# Mutating a minibinder against YacC

The target is the uncharacterized protein YacC from Escherichia coli O6:H1.

Target sequence: YALSESEAEDMADLTAVFVFLKNDCGYQNLPNGQIRRALVFFAQQNQWDLSNYDTFDMKALGEDSYRDLSGIGIPVAKKCKALARDSLSLLAYVK

Starting binder: NEEDEGLPYWMRLMRRRRRIKRATGKTAMTDEEIDKKNPRRIEEAGKILEDIPKDPELAAFVKKKKKQ

Predicted structure:
Amino acid sequence: YALSESEAEDMADLTAVFVFLKNDCGYQNLPNGQIRRALVFFAQQNQWDLSNYDTFDMKALGEDSYRDLSGIGIPVAKKCKALARDSLSLLAYVK
Amino acid sequence: NEEDEGLPYWMRLMRRRRRIKRATGKTAMTDEEIDKKNPRRIEEAGKILEDIPKDPELAAFVKKKKKQ
Repeated sequence: YALSESEAEDMADLTAVFVFLKNDCGYQNLPNGQIRRALVFFAQQNQWDLSNYDTFDMKALGEDSYRDLSGIGIPVAKKCKALARDSLSLLAYVK
Repeated sequence: NEEDEGLPYWMRLMRRRRRIKRATGKTAMTDEEIDKKNPRRIEEAGKILEDIPKDPELAAFVKKKKKQ
């Protein structure tokens, strides 16, 4: 059982969220290594099989996810608060 | 949508955005406009995902399954 396109998109979306928190919301203490570990941790928690990861253009997916997040017409302060509530806890597990 | 009720806010938000974009082809800001404002941040999101297989701590999780 392999990673679906939807699951790959979810990983890209979570990556975009962390980049947004780091760069748009002032959460400056988010090293990229910790973000990568949180992404794999999240996939493991959902029991996703990452063995086909390289079959996806994950770079393009991540870029597209950040474009989508950045283009949502919600005020930045509201995005920051709402996104941090549900995502930052993942970083605590993988420091 | 009942399928989204158990999901984190960020996942619901991004899935909804993707559904609307696919259904209508419209966004509030074009990709070109976003690219002009945030080129380094866009590139950073892509690079984080590109670097997962290159991270020696994580590479084993993304290896293709092999005969053993």

All structures and binding effects described here are computed, not measured.

## Helices 1 to 3 and the binder's tail

The first trial is Arg17His/Arg41Lys/Ile42Val. Binder Arg17 touches target Asp68, Gly71 and Ile72, Arg41 pairs with target Asp24, and Ile42 rests against target Glu63, Tyr66 and Arg67. Is the variant predicted to bind more tightly or more loosely than the starting design?

More tightly, so it becomes the incumbent, the design on which further mutations are made. His17 hydrogen-bonds to the backbone of target Asp68, while Lys41 and Val42 keep most of the old contacts. Binder Thr27 and Ala28 gain hydrogen bonds to target Gly71. Better seating there may explain the gain, but no single mutation can be credited.

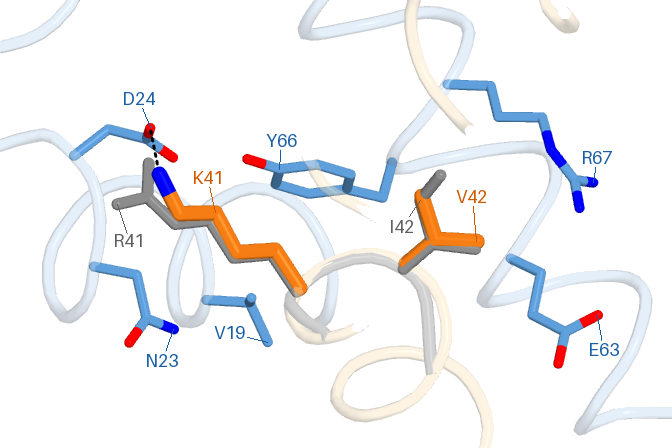
Arg41Lys and Ile42Val, with old side chains gray and new ones orange, beside target Asn23, Asp24, Tyr66 and Arg67 in blue. Here and below, any dashes link polar atoms that lie close in one sampled model; the text goes by what most predictions agree on, which may be fewer bonds.

Next comes Ile34Val/Asp51Glu/Phe61Tyr. Binder Ile34 meets target Arg67 and Ser70, Asp51 touches target Arg36, and Phe61 lies against target Val40 and Gln44. Is predicted binding gained or reduced?

Gained, slightly, and all three mutations are kept. Val34 adds target Tyr66, Tyr61 keeps the same partners, and Glu51 forms a salt bridge with target Arg36. Glutamate's longer reach may help, though its effect is not isolated.

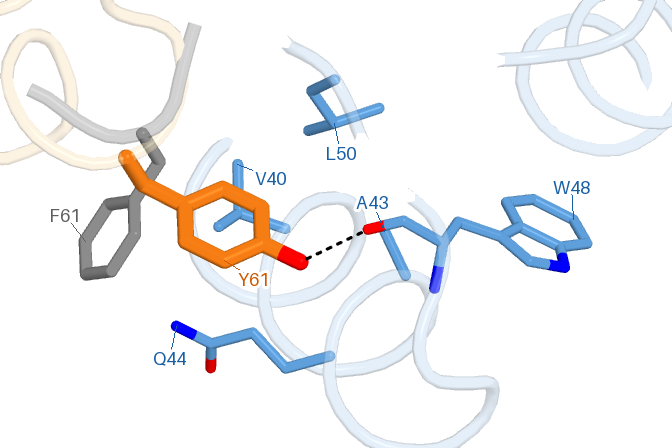
Phe61Tyr beside target Val40, Gln44 and Trp48.

Binder Lys65, in the tail, has no lasting contact with the target. In the model, does Lys65Tyr tighten or loosen the complex?

Neither, and the incumbent stays. Tyr65 reaches target Asp49 and Ser51, but contacts made from a presumably flexible tail may be worth little.

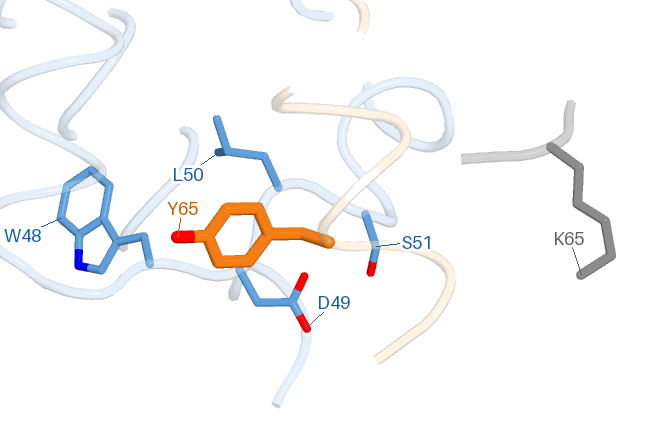
Lys65Tyr near target Asp49 and Ser51, with the old binder overlaid on the new pose.

## Around target residues 63 to 73

Binder His17 contacts target Asp68 and Ile72, and Met29 grazes target Ser70 and Gly71. Binder Asp31 touches target Arg67, near the like charges of target Asp64 and Asp68. Relative to the incumbent, is His17Asn/Met29Asn/Asp31Glu predicted to be a tighter or a looser binder?

Far looser, and it is discarded. Asn17 keeps target Ile72 but loses Asp68, as does binder Arg18. Asn29 only brushes target Gly71, and Glu31 shifts to target Gly73. A weakened hold on target Asp68 is a plausible cause, although any of the mutations could contribute.

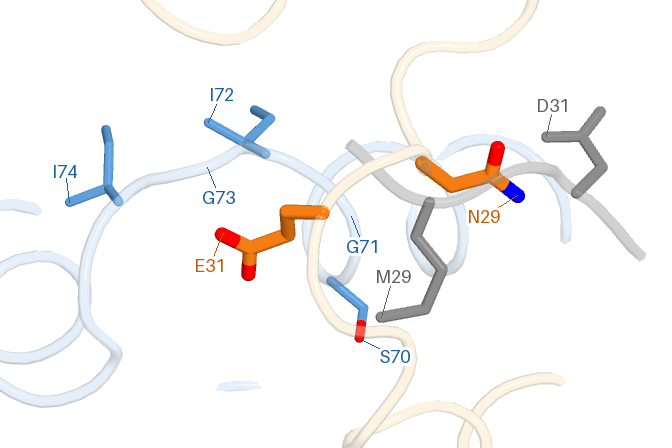
Asp31Glu and Met29Asn near target Ser70, Gly71 and Gly73, with the old binder overlaid on the new pose.

Binder Asn38, in the loop before helix 3, makes glancing contact with target Tyr66. Is computed binding gained or reduced with Asn38Phe?

Slightly gained, giving a new incumbent. Phe38 only skims target Tyr66 and Ser70, while contacts shift around binder Tyr9 and Trp10. The local contacts do not explain the gain.

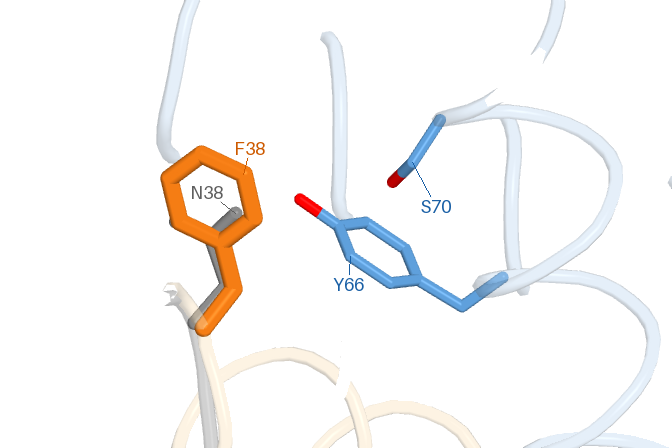
Asn38Phe beside target Tyr66 and Ser70.

Binder Val42, in helix 3, sits against target Glu63, Tyr66 and Arg67. Does the reversion Val42Ile tighten or loosen the modelled complex?

Neither, so Val42 remains. Isoleucine meets the same residues, suggesting that either branched side chain suffices and that the first trial's gain arose from its other mutations.

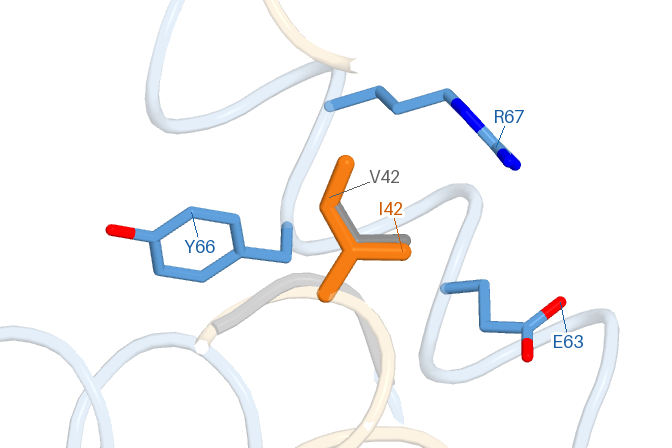
Val42Ile against target Glu63, Tyr66 and Arg67.

## The contact faces of helices 1 and 3

Binder Met11, in helix 1, lies against target Asp10 and Phe42. Is the Met11Gln variant expected to bind more tightly or more loosely than the incumbent?

Neither; predicted affinity is about the same, and Met11 stays. Gln11 hydrogen-bonds to target Asp10 but leaves Phe42, perhaps an even trade of nonpolar contact for polar.

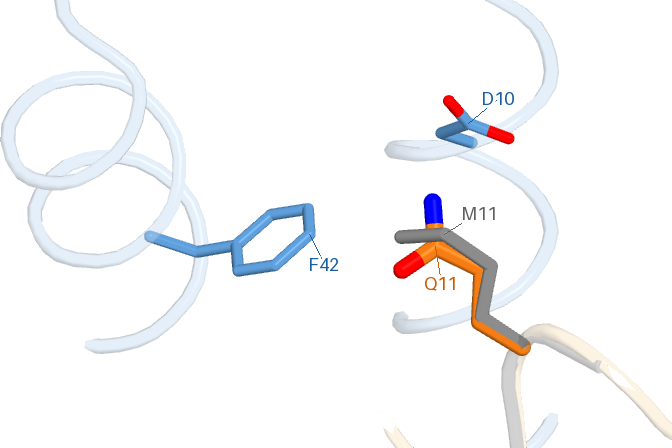
Met11Gln beside target Asp10 and Phe42.

Binder Ile52, in helix 3, nestles among target Arg36, Leu39 and Tyr53. Is predicted binding gained or reduced with Ile52Asp?

Reduced, and the mutation is dropped. Asp52 forms a salt bridge with target Arg36 but loses Leu39 and Tyr53, and binder Glu51 loses its own bridge to that arginine. The new charge pair probably just replaces an existing one, at the cost of hydrophobic packing.

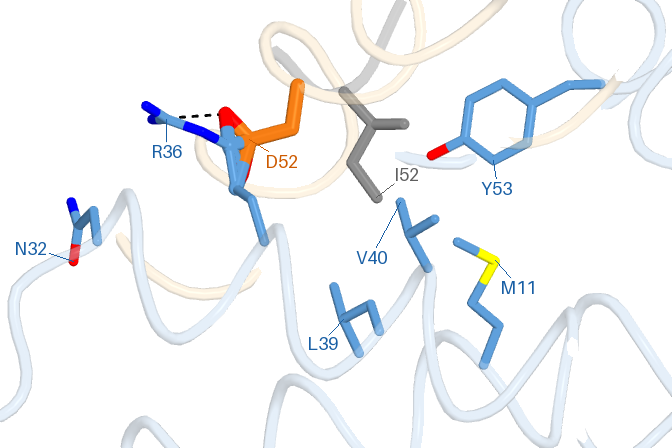
Ile52Asp among target Arg36, Leu39, Val40 and Tyr53.

Binder Lys41, early in helix 3, touches target Asn23 and Tyr66 and forms a salt bridge with target Asp24. In the model, does Lys41Pro tighten or loosen the complex?

Neither, and Lys41 is retained. Pro41 keeps the packing without the salt bridge, which therefore seems dispensable. Proline is often tolerated near the start of a helix, and that may apply here.

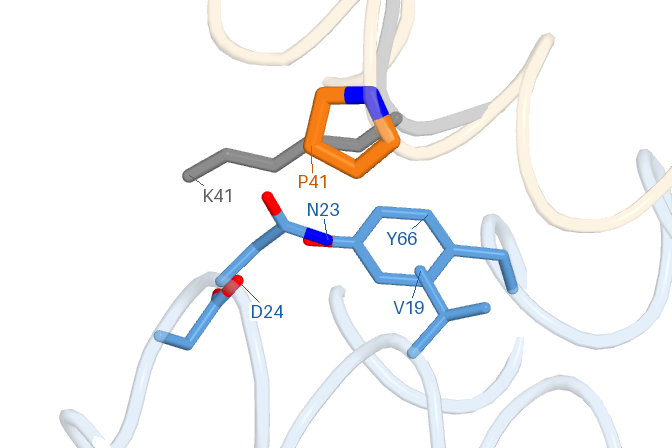
Lys41Pro beside target Asn23, Asp24 and Tyr66.

Further along helix 3, binder Ile48 contacts target Thr15, Asn32 and Ile35. Is Ile48His predicted to give a tighter or a looser binder?

Slightly tighter, and it becomes the incumbent. His48 keeps those neighbors and adds a hydrogen bond to target Arg36, which loses its salt bridges to binder Glu51 and Asp55. A ring that both packs and hydrogen-bonds may suit this partly polar site, with the lost bridges limiting the benefit.

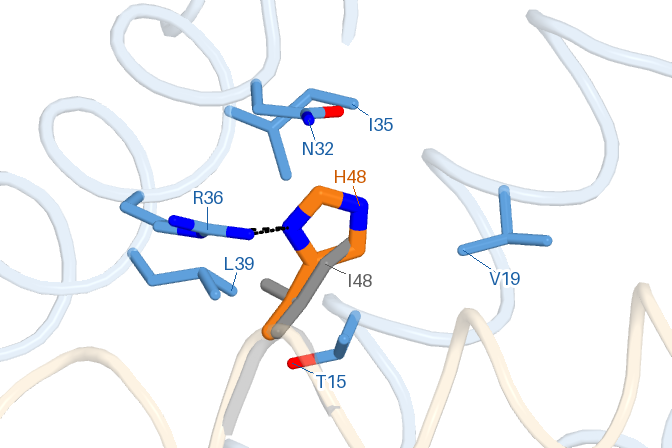
Ile48His among target Thr15, Asn32, Ile35 and Arg36.

## The start of helix 1, the loops and helix 3

Binder Tyr9 touches target Ala82 and hydrogen-bonds through its backbone to target Asp86. Is computed binding gained or reduced with Tyr9Glu?

Neither, so Tyr9 stays. Glu9 preserves both contacts and adds a salt bridge to target Arg85. The ring appears unnecessary, and the backbone bond is available to either residue.

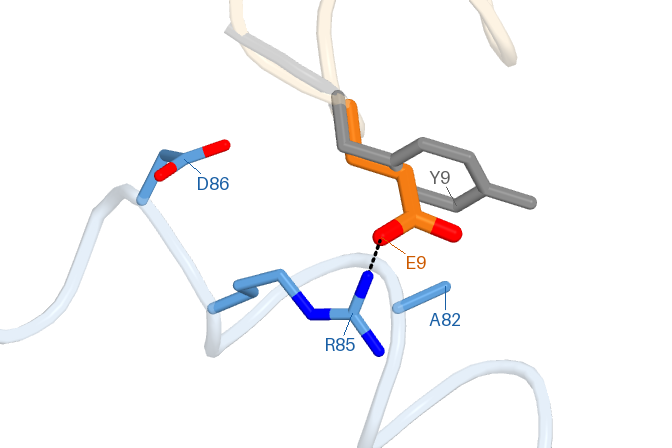
Tyr9Glu beside target Ala82, Arg85 and Asp86.

Binder Ala60, in the tail, has no regular partner on the target. Does Ala60Lys tighten or loosen the modelled complex?

Neither, and the incumbent stands. Lys60 finds no partner either, which probably explains why so little changes.

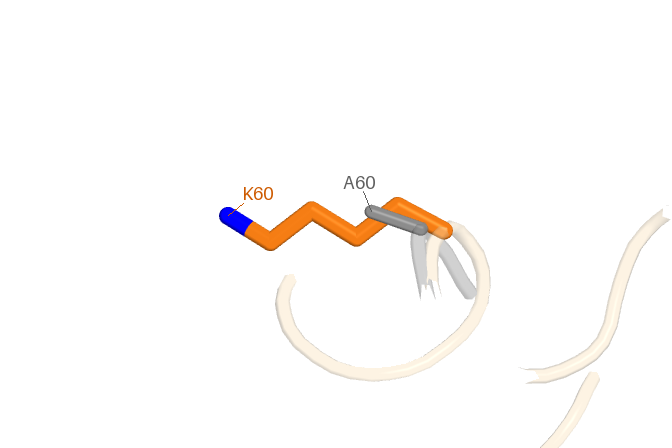
Ala60Lys, with no target residue near enough to draw.

Binder Met11 touches target Asp10 and Phe42, Thr27 hydrogen-bonds to the backbone of target Gly71, and His48 bonds to target Arg36. Is Met11Gln/Thr27Ser/His48Ile expected to bind more tightly or more loosely than the incumbent?

Neither, and none of the mutations is kept. Gln11 bonds to target Asp10, Ser27 preserves the bond to target Gly71, and Ile48 gives up target Arg36. Histidine's earlier advantage may be too small to show here, or the other mutations may offset its loss.

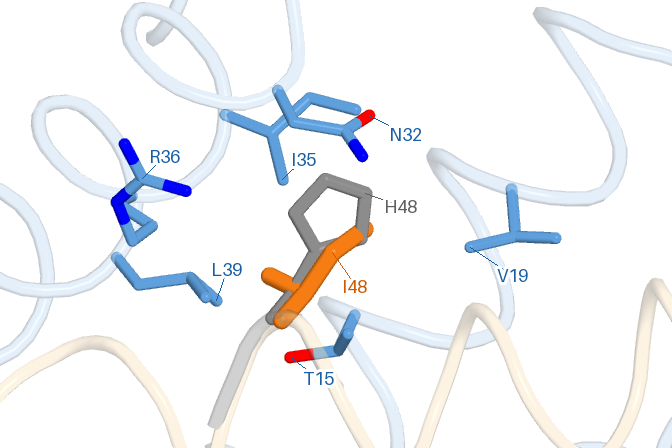
His48Ile among target Thr15, Asn32, Ile35 and Arg36.

Binder Met11 still rests on target Asp10 and Phe42. Is predicted binding gained or reduced with Met11Gln alone, now that binder His48 is present?

Neither; it is essentially unchanged, and Met11 remains. Gln11 again exchanges contact with target Phe42 for a hydrogen bond to target Asp10, supporting the idea of an even trade.

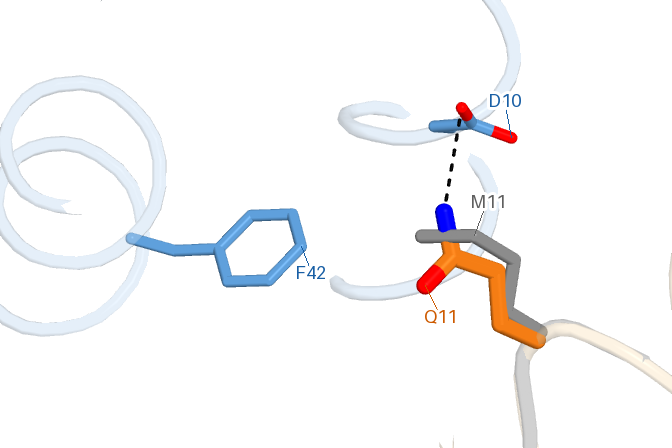
Met11Gln next to target Asp10 and Phe42.

## The whole interface

The best design carries Arg17His/Ile34Val/Asn38Phe/Arg41Lys/Ile42Val/Ile48His/Asp51Glu/Phe61Tyr. It is predicted to bind far better than the starting design, and its interface is modelled with confidence.

Final binder: NEEDEGLPYWMRLMRRHRRIKRATGKTAMTDEEVDKKFPRKVEEAGKHLEEIPKDPELAAYVKKKKKQ

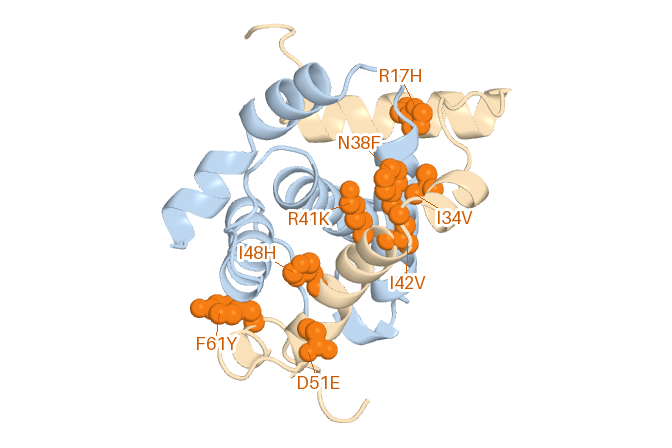
The final complex, with the target pale blue, the binder pale orange and the side chains that differ from the start as orange spheres.

On helix 1, the predictions favor a design with nonpolar Trp10 and Met14 against the target, and with basic Arg15, Arg18, Lys21 and Arg22 facing target Glu9, Asp10, Asp13 and Asp68, though no trial tests these positions directly. They also favor hydrogen bonds from binder His17, Thr27 and Ala28 to the target backbone at Asp68 and Gly71.

On helix 3, they favor a hydrophobic side chain at binder position 52 and either valine or isoleucine at 42. Histidine at 48 has a slight edge, as does phenylalanine at loop position 38. Binder positions 9, 11, 41, 60 and 65 tolerate the substitutions tried, so an extra contact alone is no promise of tighter predicted binding. The changes to avoid are trading the packing of binder Ile52 for an acidic side chain, and the His17Asn/Met29Asn/Asp31Glu combination, which pulls the binder's contacts away from target Asp68.